Biochemist: The target is the molybdopterin synthase sulfur carrier subunit from a Thermoproteota archaeon: MPLVKVKLYMSFREIAGSEEISLYLPDGATVADMLEEISKELPELGRRIEKEDYILMKGGRWPKPHEKLSEGDEFALFPPVGGGSPEVL

The starting nanobody, numbered sequentially along its chain, is: QVQLVESGGGLVQAGGSLRLSCAASGYTVSDYPNGWYRQAPGKERELVAGIDVDGDSTYYADSVKGRFTISRDNAKNTVYLQMNSLKPEDTAVYYCAAIDVDSYIWKYWGQGTQVTVSS

Structural biologist: Every structure and binding outcome we discuss is a computational prediction, not a measurement.

Biochemist: The first round makes Y104M in the binder's CDR3. What happens?

Structural biologist: Predicted binding is weaker. Y104 lies against target Y9, M57, G59 and A76 and hydrogen-bonds to the G59 backbone. Methionine gives no reliable pose, probably because it lacks both the flat ring and the hydroxyl.

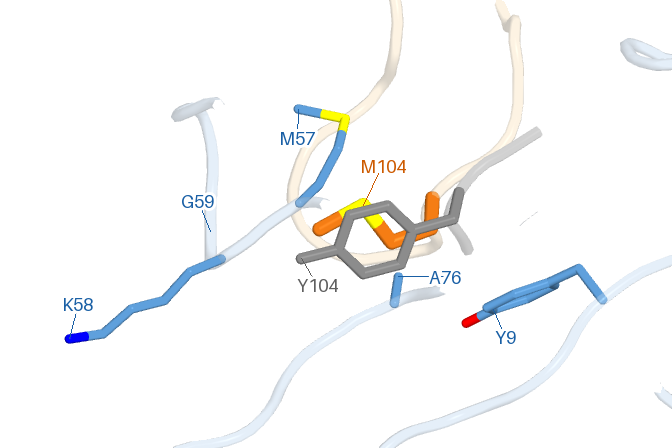
Y104M near target Y9, M57, G59 and A76, with the old side chain gray, the new one orange and target residues blue. In every panel, a dashed line is a polar contact in that particular model; the text counts only contacts that most of the models share.

Biochemist: What about P33S, in CDR1?

Structural biologist: The calculation disfavors it. P33 rests on target M57, G60 and W62, while the serine variant cannot be placed confidently. A flexible, polar residue may suit this largely nonpolar patch poorly.

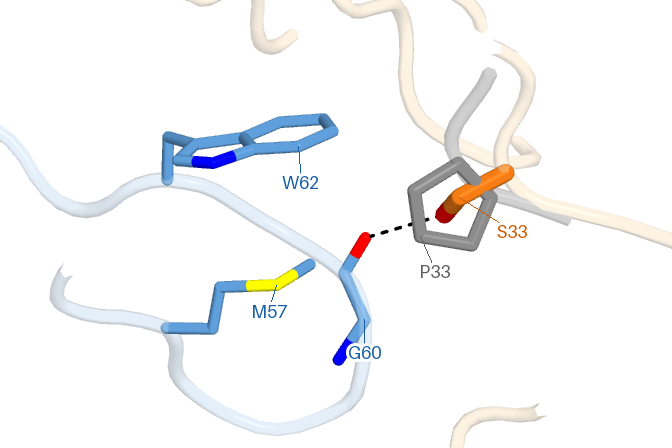
P33S with target M57, G60 and W62.

Biochemist: And P33L at the same spot?

Structural biologist: That is predicted to destabilize the complex too, again leaving the pose uncertain. Leucine is nonpolar, so hydrophobicity alone seems insufficient. Proline's compact shape or its restraint on the backbone may be what matters.

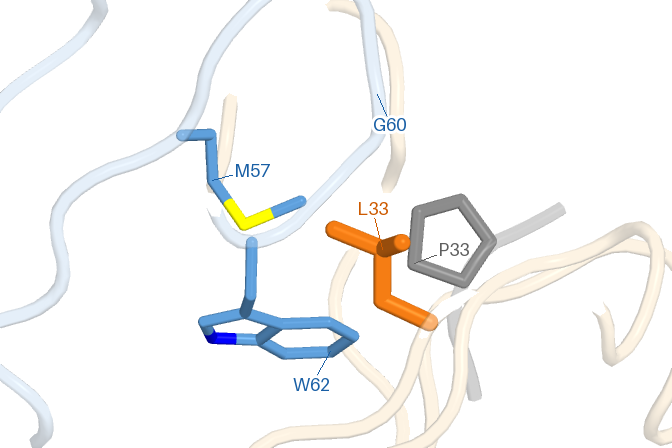
P33L beside target M57, G60 and W62.

Biochemist: How does Y104R fare?

Structural biologist: Predicted binding is much weaker, and no dependable pose emerges. Arginine would bring a charge to where the ring meets target Y9, M57 and A76. Taken with methionine, this suggests that a long, flexible chain cannot replace the tyrosine.

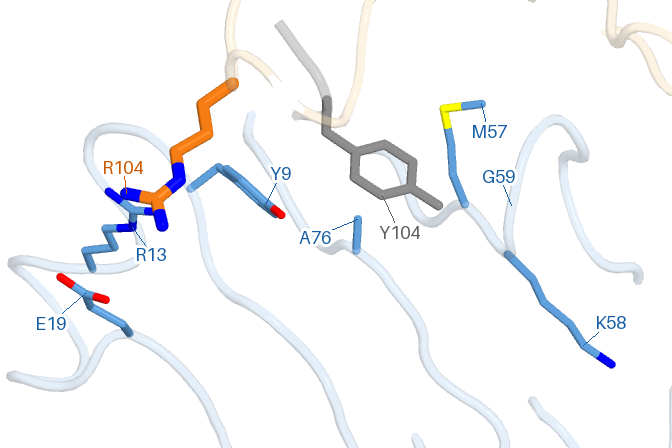
Y104R laid onto the earlier pose, with target residues including Y9, M57, G59 and A76.

Biochemist: Next is K107P, also in CDR3.

Structural biologist: It is disfavored by the calculation. K107 only grazes target L89, so lost contact hardly explains why the pose becomes uncertain. Proline might distort the loop here.

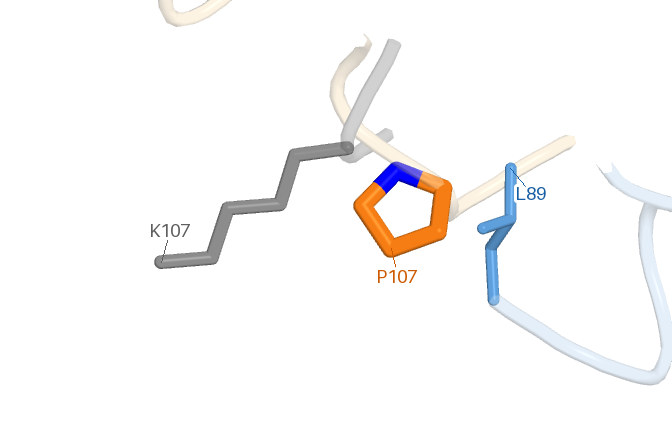
K107P laid onto the earlier pose, near target L89.

Biochemist: And its neighbor, with W106P?

Structural biologist: This edit is predicted to stabilize the complex and enters the baseline. Tryptophan only brushes target F78, and proline makes no lasting contact, so the benefit may come from loop shape. Elsewhere, binder E44 gains a hydrogen bond to the target G82 backbone and binder S57 meets target R61. Some contacts go, including binder V53's backbone bond to target G60.

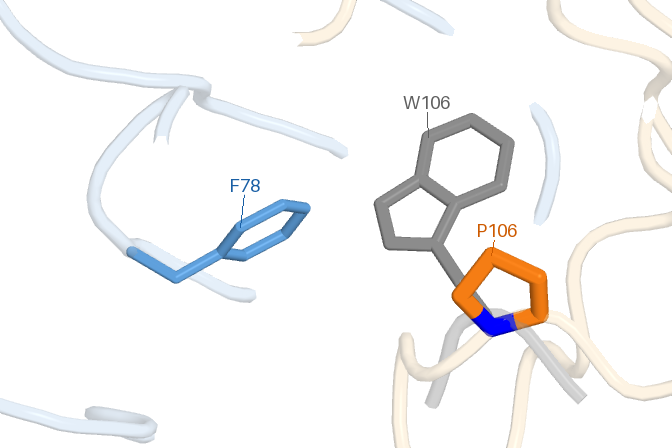
W106P with target F78.

Biochemist: What does I51E do in CDR2?

Structural biologist: Predicted binding is weaker. Either residue makes only glancing contact with target W62, but binder Y104 stops packing against target G59. This isoleucine usually points into a nanobody's core, where a charge could disturb the fold.

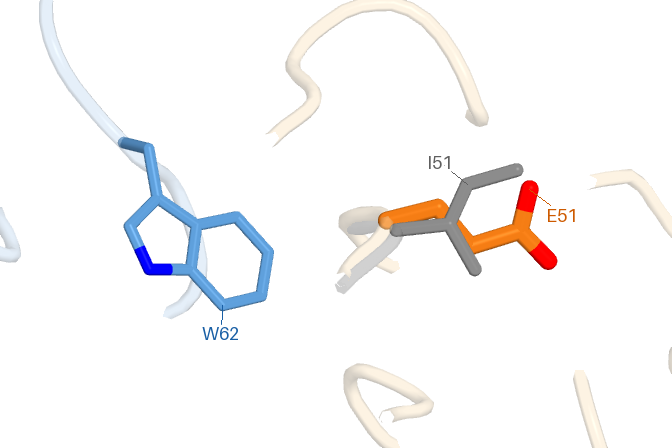
I51E near target W62.

Biochemist: Then G50R, next door?

Structural biologist: The calculation strongly disfavors it. Glycine just skims target W62, and with arginine there is no trustworthy pose. My inference is that the site has too little room for so large a side chain.

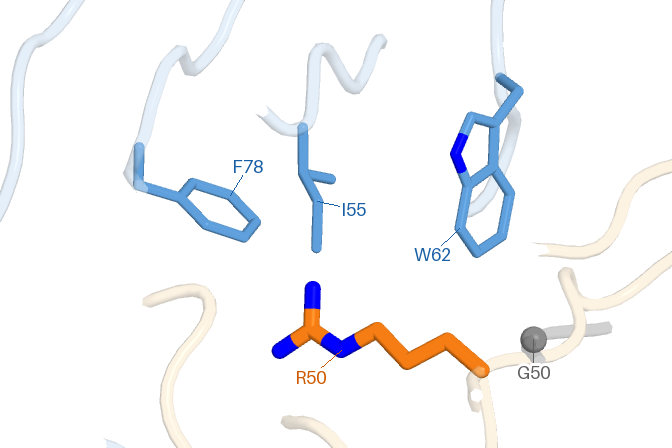
G50R with target I55, W62 and F78.

Biochemist: Still in CDR2, how about S57R?

Structural biologist: It is predicted to destabilize the complex substantially. Serine touches target R61 and hydrogen-bonds to the W62 backbone. Arginine instead lies against target W62 and K64 and forms a salt bridge with E67. Meanwhile, binder I99 loses target W62 and binder Y104 loses its packing on G59. The new salt bridge may come at the expense of CDR3's fit.

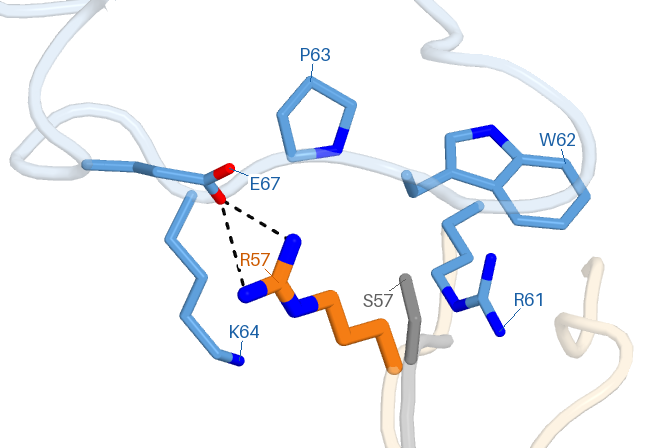
S57R among target R61, W62, K64 and E67.

Biochemist: And S57V?

Structural biologist: Predicted binding is stronger, so valine joins P106 in the baseline. It too gives up serine's hydrogen bond, and scarcely reaches target W62. The pose shifts, bringing binder P33, Y37 and L47 against target M57, G82 and P80, respectively, while binder E44, R45 and L47 lose hydrogen bonds to the target backbone. The benefit probably comes from this reseating.

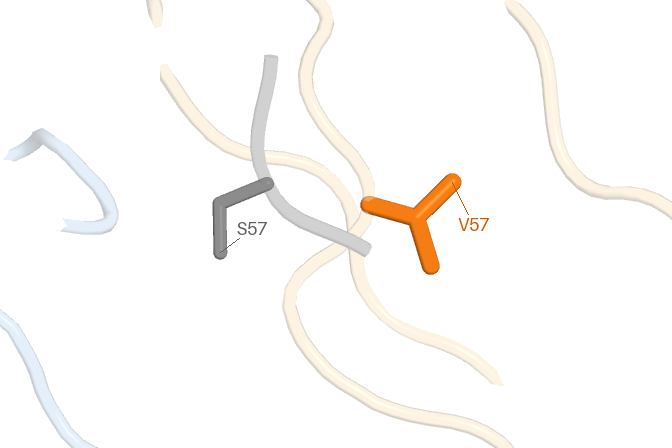
S57V with the old binder laid onto the new pose and no target residue close enough to draw.

Biochemist: Back in CDR3, what comes of Y108L?

Structural biologist: It is heavily disfavored by the calculation, although neither residue keeps a consistent hold on the target. Binder V101 leaves target G59, and binder Y104's hydrogen bond moves from the G59 backbone to that of G60. Y108 may support the loop's shape.

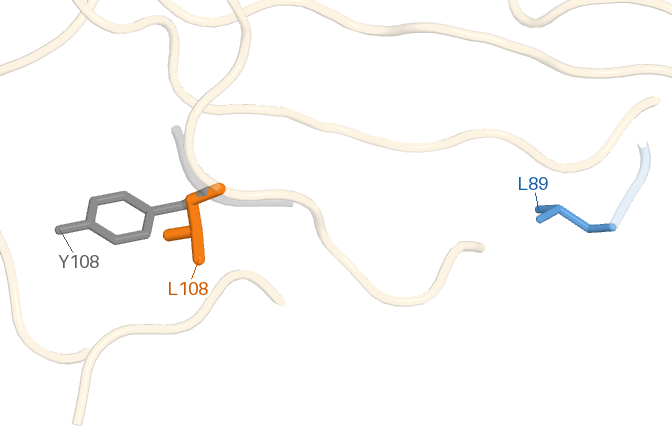
Y108L near target L89.

Biochemist: What about I105S in the same loop?

Structural biologist: Predicted binding is essentially unchanged, and the baseline keeps isoleucine. Both residues sit at the fringe of target M10, so there seems to be little packing to lose.

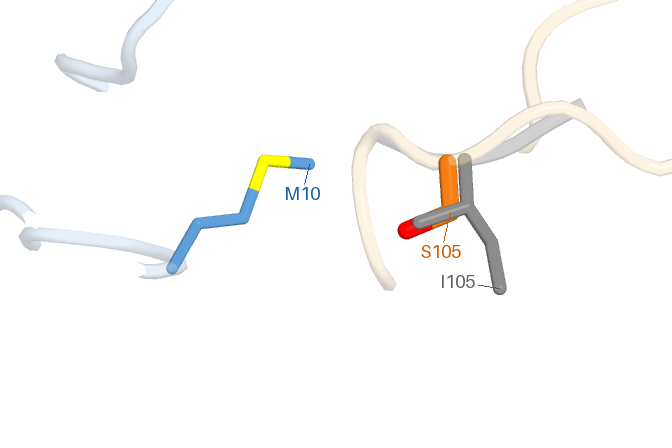
I105S with target M10.

Biochemist: This round makes T58S in CDR2.

Structural biologist: Predicted binding becomes far weaker. Threonine contacts target M57 and W62, whereas serine, a methyl group smaller, keeps only W62. Binder R45 and L47 regain backbone bonds to the target, yet these apparently cannot make up for the lost nonpolar contact.

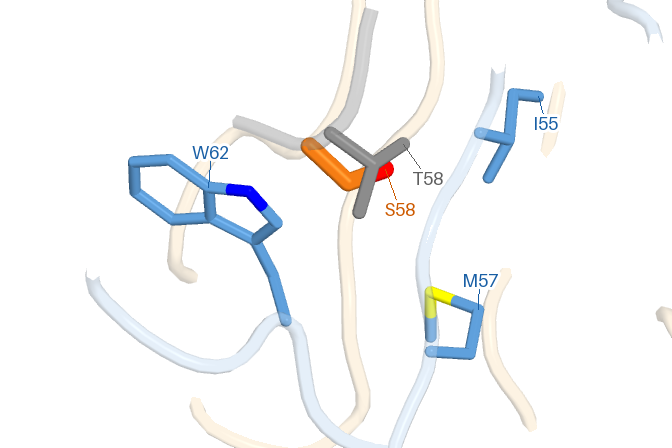
T58S beside target I55, M57 and W62.

Biochemist: What happens with D56P, nearby?

Structural biologist: The edit is predicted to destabilize the complex markedly. D56 forms a salt bridge with target K64, and the proline variant has no clear pose. Proline removes the charge and restricts the backbone, and either could be responsible.

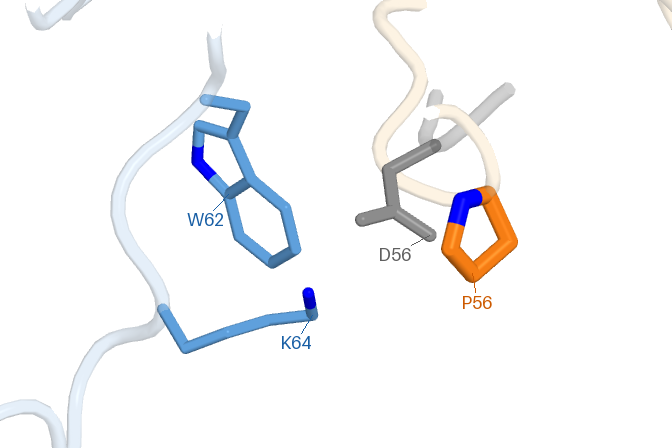
D56P laid onto the earlier pose, with target W62 and K64.

Biochemist: And V53T, also in CDR2?

Structural biologist: The calculation neither favors nor disfavors it, so valine stays. Threonine keeps the packing and backbone bond with target G60 and adds a hydrogen bond there. However, it loses contact with target R61, as binder D54 loses its salt bridge to that arginine. These changes plausibly cancel.

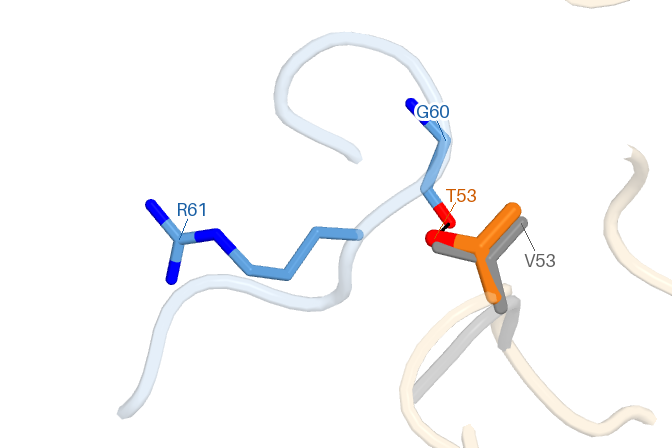
V53T with target G60 and R61.

Biochemist: Returning to CDR1, how does P33H fare?

Structural biologist: Predicted binding is much weaker. In this baseline, proline nestles against target M57 and G60, while histidine yields no convincing pose. As with serine and leucine, the loss of proline's small, rigid ring is a likely cause.

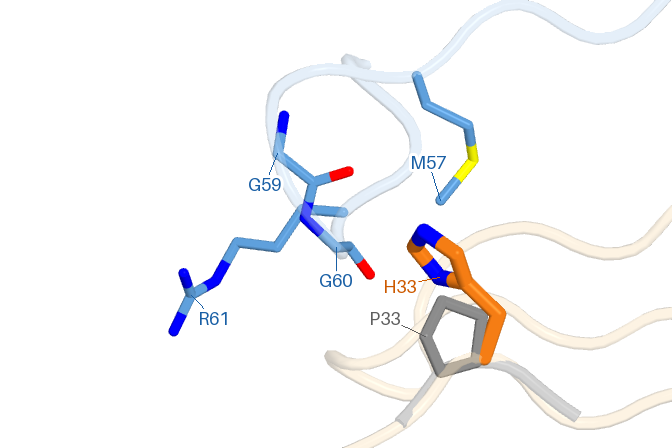
P33H laid onto the earlier pose, near target M57, G59, G60 and R61.

Biochemist: What does T58Y do?

Structural biologist: It is favored by the calculation and is carried forward. Tyrosine keeps threonine's contacts with target M57 and W62 and extends to I55. Given the serine result, broader coverage of this hydrophobic surface seems to help, even though binder D62 now approaches the like-charged target E52.

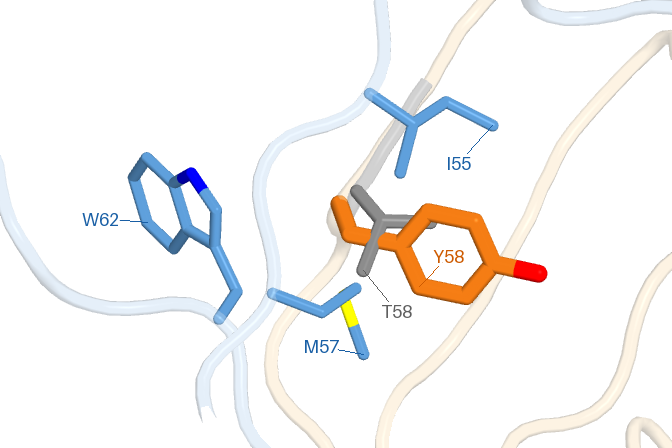
T58Y with target I55, M57 and W62.

Biochemist: Which design is best overall?

Structural biologist: The one combining W106P, S57V and T58Y. Its modelled interface is confident, and its predicted binding is far stronger than that of the starting nanobody.

Its sequence is: QVQLVESGGGLVQAGGSLRLSCAASGYTVSDYPNGWYRQAPGKERELVAGIDVDGDVYYYADSVKGRFTISRDNAKNTVYLQMNSLKPEDTAVYYCAAIDVDSYIPKYWGQGTQVTVSS

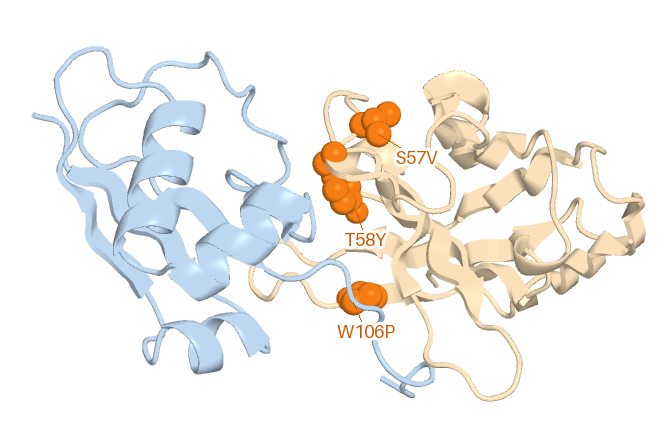
The whole final complex, with the target pale blue, the binder pale orange and side chains that differ from the start as orange spheres.

Biochemist: So what does this target want from a binder?

Structural biologist: The predictions favor nonpolar cover around target I55, M57 and W62 and a close fit to the G59–G60 loop. On the binder, that means tyrosine at 58 for broad packing, tyrosine at 104 for packing and a hydrogen bond, and compact proline at 33. Valine or threonine serves at 53, and aspartate at 56 pairs with target K64. The framework contributes too, with binder Y37, R45, L47 and W109 meeting the target's tail from P80 to P86, though no edit tests them.

Among positions with little direct contact, the predictions favor P106, V57 and keeping Y108, while 105 tolerates serine. They argue against arginine at 50, 57 or 104, glutamate at 51, proline at 56 or 107, and shrinking the side chain at 58.